Engineer: The target is dihydrofolate reductase from unclassified Markadamsvirinae, possibly one domain of it.

Target sequence: MIVGLYAVGQNGEFGLNGRLPWGSFPEELAAFNDILESNKGYHILVGYKTWSTLPTSVKKRLAGLKYSILVYAERKTRELLELSKLPNVTVITKLDYSLKDFLKDSLALVIGGASLLEECLDQGILDGCYISTVVNKDPGRIGFECDTALLPPLWDEIHMPPATVFVVASGENENLSFVQEYHYFGTV

Starting binder: NQEQKEIVAQIKQLRKDFHAENADLYAEYRANYGDAELREELADIGVDYYEQMNDLKEQLKDAYQ

Structure prediction before any mutation:
């Protein structure tokens, strides 16, 4: 299975300077980490740009959980060759149905970015998504500052209600709230 | 292979056409996220979309093998 795991703001806000648009949200981070713990030993699917900007602490956590990292890149660079020397990292250059055959009965969590998630949708290989929707509780603010967002067609597809949907987690603090849902795109 | 590429092209086209056809309803849903009537309306129009999408995904699986 190939399943998204991402958080988005109420207006599709996805990133700001390589970080989350809302900054620190420990309650949502705990929900994210619970999904990682529940699936330890499987795969992470991630775009090269997103992998390159991940904090070292996050990369160490994934290694400690025994994840195999699939880094997607369109082309072979010397930087990609250096990545493939890491013991738990494999570089892949194709996103087609062969990835599902490679995974067999295993799982890959797609953690970003937005273009990788969209390509998985376009290839017909995305089976579901864990979706955290983060809301700014400040009455004077609507959403978050961002430099990267899910465009409406991708936001609409991922948040579309007709799939099998259930609440996985929720939480709030003084300034923020979130609801994490699982959306299954297959037949019930 | 060529059959797989054609099915992928149909998946892309179906997705684009559905969202383009229903763009106004989706814009209303984004503005009123979680509204029960809008959610039900999207679910109703989505039935045929998901049926067609799942059929294409099954064809893609069969074409791979």

Analyst: Every structure and binding outcome here is computed rather than measured.

Engineer: What does K57E do to the binder?

Analyst: It ranks worse than the start, which remains the incumbent. K57, on the binder's second helix, rests against target G124, whereas glutamate only grazes G124 and G186. Lysine's longer chain may reach this surface better, and its positive charge may suit the backbone carbonyls there.

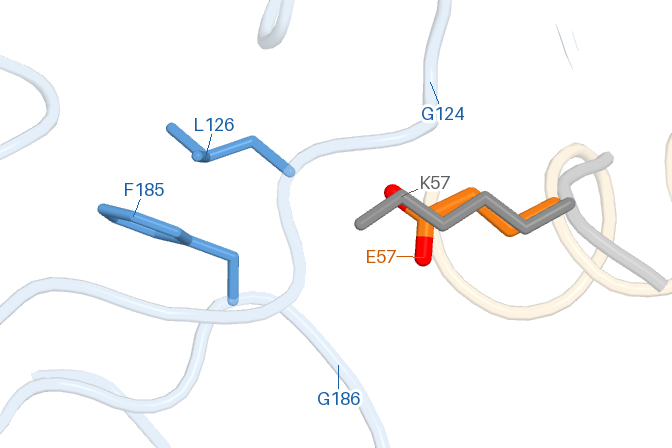
K57E beside target G124, L126, F185 and G186, with the old side chain gray, the new one orange and the target's residues blue. Only one of the repeated predictions is pictured each time, with dashes for its possible hydrogen bonds; the text goes by what most predictions agree on, which may be fewer bonds.

Engineer: How about R30G, in the first helix?

Analyst: Computed binding goes down, so the edit is dropped. R30 lies against target P152 and W155 and forms a salt bridge with D156. Glycine keeps none of this, and the binder shifts, costing V8, Y26 and Y33 some contact too. Arginine probably helps fix the pose, and glycine may also loosen the helix.

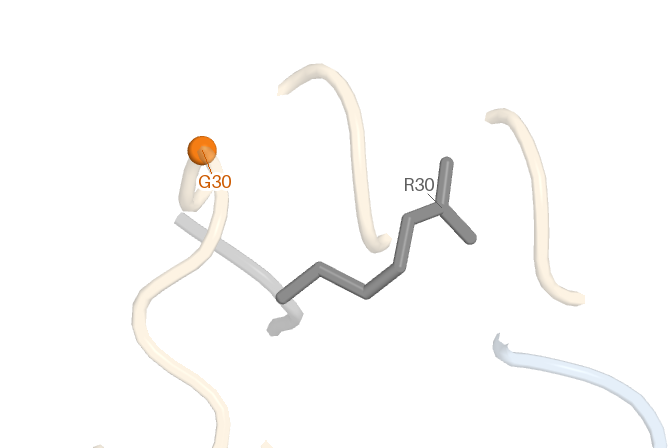
R30G, with the old binder laid onto the new pose and no target residue near enough to draw.

Engineer: And R15H/Y26N/Y64L?

Analyst: That is a far poorer predicted binder, with no reliable placement on the target. In the incumbent, first-helix R15 forms salt bridges with target E118 and D122, while Y26 covers D156 and M160. Near the end of the second helix, Y64 meets target Y97, S98 and D101. Histidine is shorter and mostly neutral, and the other edits remove aromatic rings, so any of them could be responsible.

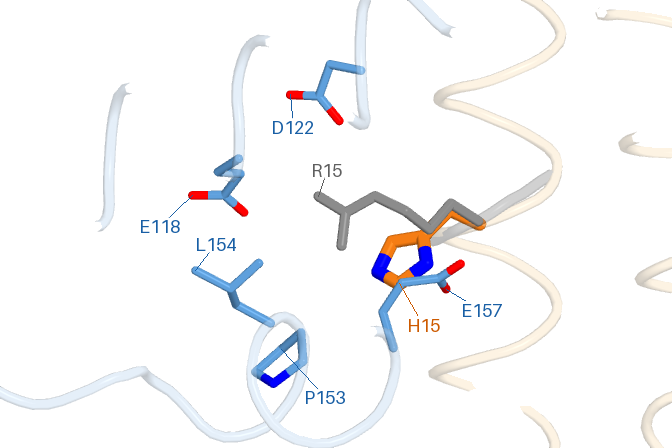
R15H near target E118, D122 and E157, with the variant laid onto the earlier design's pose.

Engineer: What happens with V8A/R30Y/K61L?

Analyst: It ranks far lower, and its pose is uncertain. V8, early in the first helix, touches target Q123, and second-helix K61 leans on target Y97. Tyrosine cannot reproduce R30's salt bridge with target D156. That fits the glycine result, but the other edits may contribute.

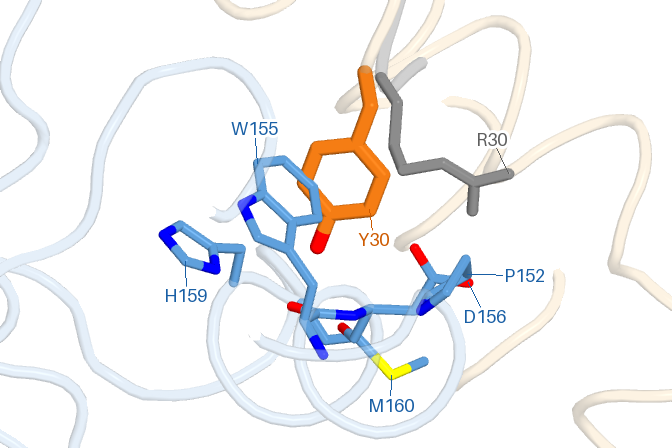
R30Y near target P152, W155 and D156, with the variant laid onto the earlier design's pose.

Engineer: Where does R15V/Y33R/Y49F land?

Analyst: It is much less likely to bind, by the model, and finds no convincing pose. Valine removes R15's charge. Y33, in the loop between the binder's helices, normally sits against target T133, W155 and H159 and hydrogen-bonds to E181. Second-helix Y49 hydrogen-bonds to target E157, which phenylalanine cannot do. These effects cannot be separated, and the start is still the incumbent.

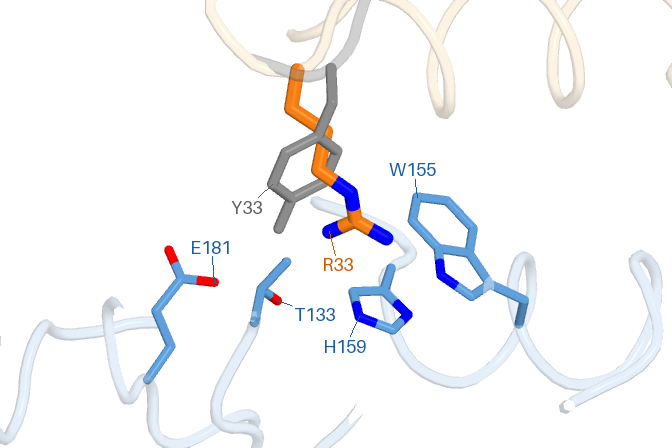
Y33R near target T133, W155, H159 and E181, with the variant laid onto the earlier design's pose.

Engineer: What about Y26F?

Analyst: It is a better predicted binder and becomes the incumbent. The ring still covers target D156 and M160. Binder R30 adds packing against D156, while Y49 loses touch with M160. Removing the hydroxyl may suit a spot beside a nonpolar methionine, though such similar contacts do not clearly explain the gain.

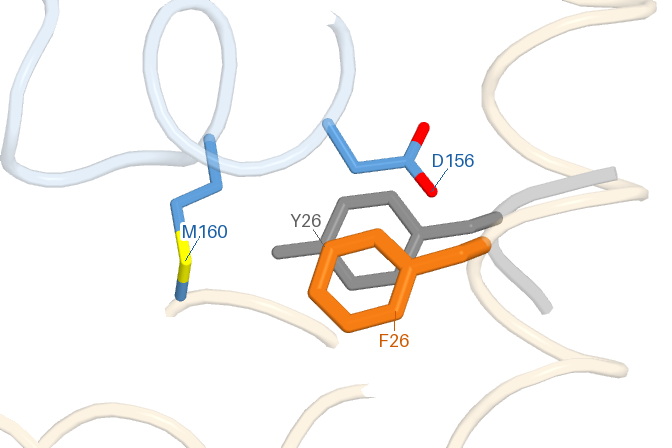
Y26F beside target D156 and M160.

Engineer: With F26 in place, what does Y49M do?

Analyst: It ranks about the same and is not carried forward. Methionine gives up tyrosine's hydrogen bond and packing with target E157, and settles against M160. Binder R15 meanwhile trades its salt bridge with target E118 for one with E157. Either the hydrogen bond matters little or the new contacts make up for it.

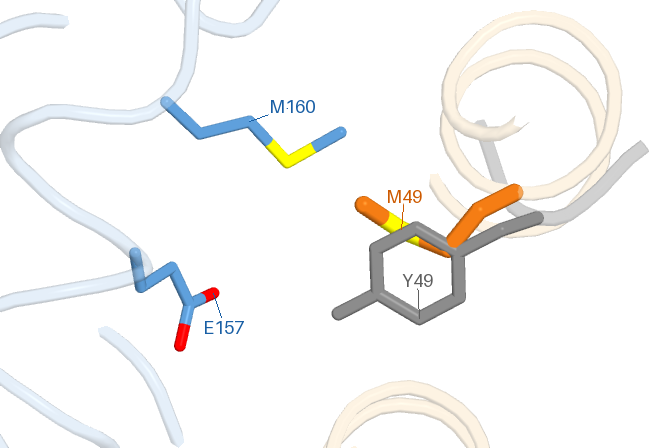
Y49M beside target E157 and M160.

Engineer: How does H19K/Y33Q/N54Q fare?

Analyst: Computed binding drops sharply, leaving no dependable pose. First-helix H19 lies against target D156 and E157 and hydrogen-bonds to the latter. Y33 supplies a ring against target W155 and H159, while second-helix N54 only skims F185 through T187. Losing either ring is a plausible cause, but neither edit is tested alone.

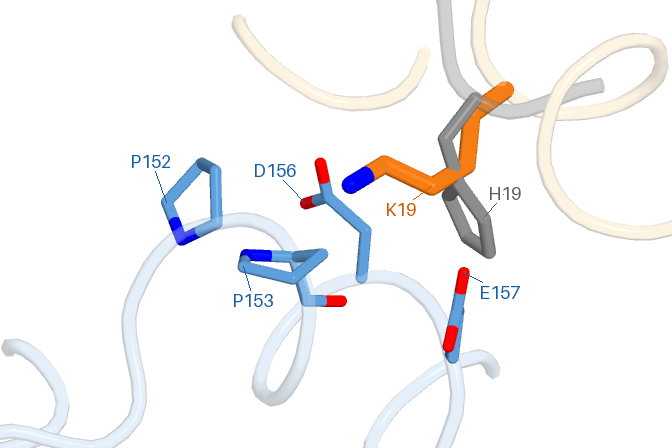
H19K near target P152, P153, D156 and E157.

Engineer: And G46Y/Y50W/Y64K, all in the second helix?

Analyst: The design ranks lower than the incumbent. Where glycine hardly reaches the target, Y46 meets M160 and hydrogen-bonds to the D156 backbone. But W50 leaves tyrosine's place on target M160, P161 and P162 and merely brushes Y184 and G186. K64 makes no lasting contact, and binder F18 loses M160. The losses seem to outweigh what Y46 adds.

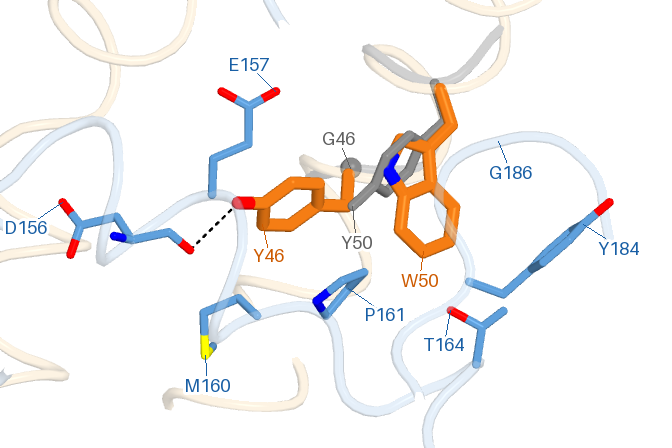
Y50W and G46Y near target D156, M160, P161, Y184 and G186.

Engineer: What comes of R15F/Y29W/Y64R?

Analyst: It ranks far worse, and no trustworthy pose emerges. Phenylalanine cannot pair with the target acids around binder position 15. Tryptophan lacks the hydroxyl of first-helix Y29, a residue that hydrogen-bonds to the backbone of target H159. Arginine replaces the ring facing target Y97. Each is a possible cost.

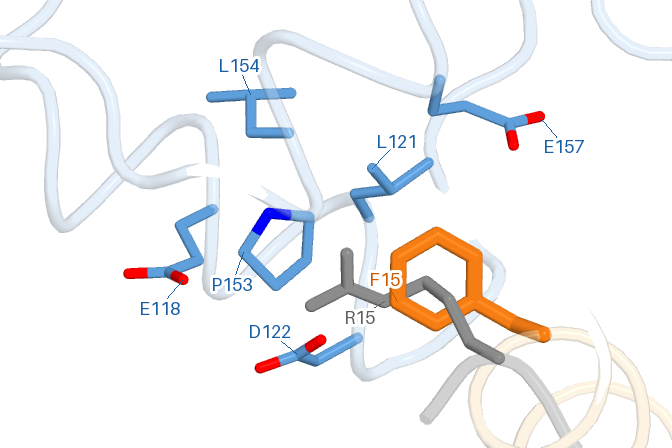
R15F near target E118, L121, D122 and E157.

Engineer: What does L60F do alone?

Analyst: It makes a much poorer predicted binder, whose placement is unresolved. L60, late in the second helix, nestles against target Y97. Phenylalanine is also hydrophobic, so the likely problem is shape: a larger, rigid ring may not fit where leucine does.

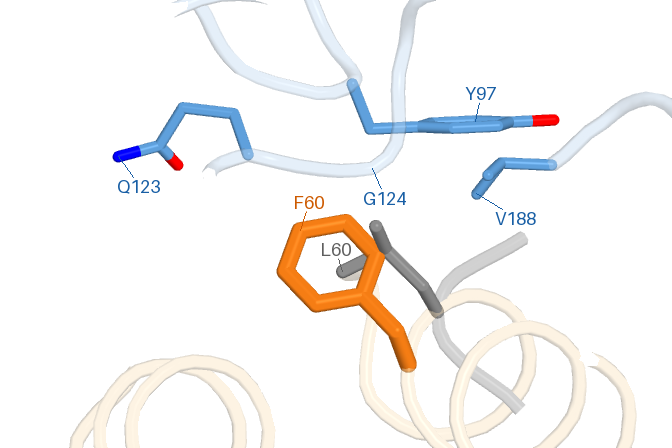
L60F near target Y97, Q123, G124 and V188.

Engineer: And K61P, next door?

Analyst: Computed binding falls steeply, again without a credible pose. K61 also lies against target Y97. Proline removes that long side chain and cannot donate a helical backbone hydrogen bond. It may distort the stretch carrying L60 and Y64, so this says little about whether lysine itself is needed.

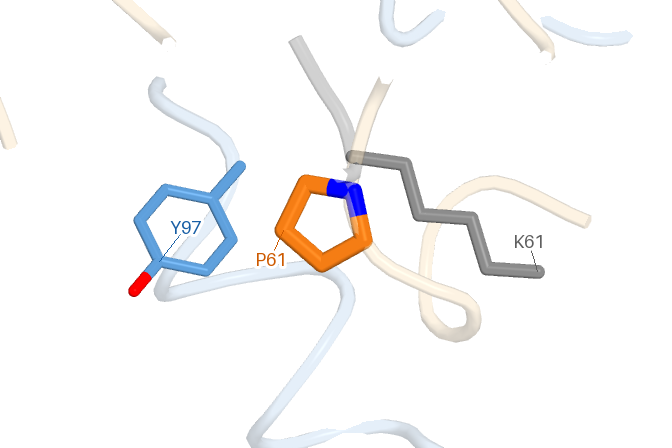
K61P beside target Y97.

Engineer: How about R15K/F26A/R39V?

Analyst: It is far less likely to bind, by the model, and has no settled pose. Lysine keeps R15's charge but lacks the broad guanidinium group that bridges target acids. Alanine strips the ring from target D156 and M160, and valine shortens second-helix R39, which touches target P161. The blame cannot be assigned, and the Y26F design remains the incumbent.

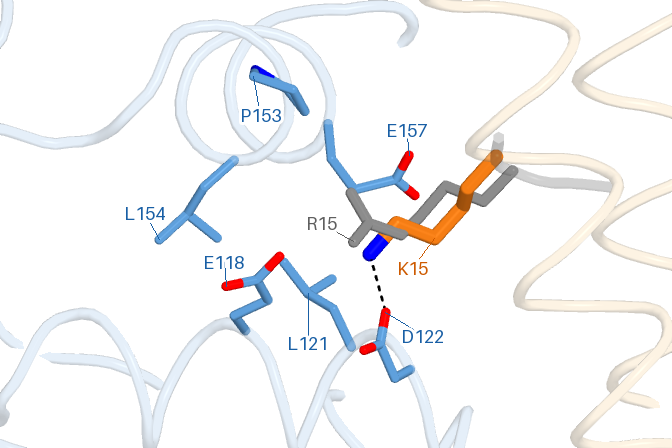
R15K near target E118, L121, D122 and E157.

Engineer: What happens with K12E/L42A/Y50H?

Analyst: It ranks far higher and becomes the incumbent. First-helix E12 touches target D122 as lysine did, though it now puts like charges close together. In the second helix, A42 barely reaches target P161, where leucine packed, and H50 keeps P162 while giving up M160 and P161.

Elsewhere, binder R15 gains a salt bridge with target E157 and contact with L121, H19 reaches P153, and Y33 loses its hydrogen bond to E181. Smaller side chains at 42 and 50 may let the helices seat better. Yet similar R15 and H19 gains appear in a lower-ranked design, so the contacts do not fully explain this, and no single edit can take the credit.

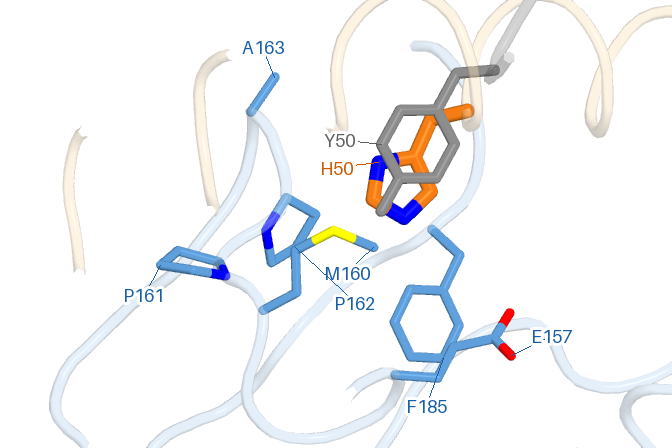
Y50H near target M160, P161, P162 and F185.

Engineer: From there, what does A42F do?

Analyst: It ranks far worse, so alanine stays. Phenylalanine does pack against target M160 and P161, and binder Y33 regains its bond to E181. However, R15 loses its salt bridge with target E157, and Y29 loses both W155 and its hydrogen bond to the H159 backbone. The added bulk appears to displace more useful contacts.

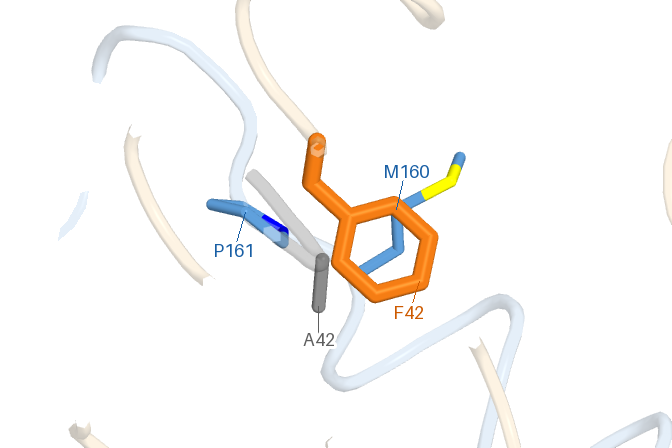
A42F beside target M160 and P161.

Engineer: Which design is best overall?

Analyst: The one carrying K12E/Y26F/L42A/Y50H, a far better predicted binder than the start, with a confidently modelled interface.

Final binder: NQEQKEIVAQIEQLRKDFHAENADLFAEYRANYGDAELREEAADIGVDYHEQMNDLKEQLKDAYQ

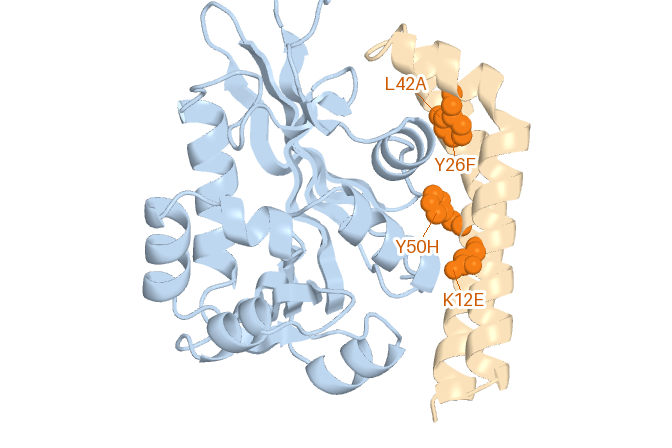
The whole final complex, with the target pale blue, the binder pale orange and the side chains that differ from the start as orange spheres.

Engineer: So what does this target want from a binder?

Analyst: The predictions favor positive side chains facing its acidic patches: binder R30 at target D156, and R15 among E118, D122 and E157. The case for R15 is less direct, since it only changes alongside other residues.

Around target W155 through M160, they favor phenylalanine over tyrosine at binder position 26. The best design also keeps H19, Y29 and Y33 there, though none is tested alone, and position 49 takes tyrosine or methionine about equally. Beside target P161 and P162, the favored design has smaller side chains, A42 and H50. Farther along, K57 suits target G124, and L60, K61 and Y64 gather around target Y97.

The predictions disfavor glycine at binder position 30, glutamate at 57, phenylalanine at 42 or 60, and proline at 61. On this surface, extra contact from a larger side chain can cost its neighbors more than it adds.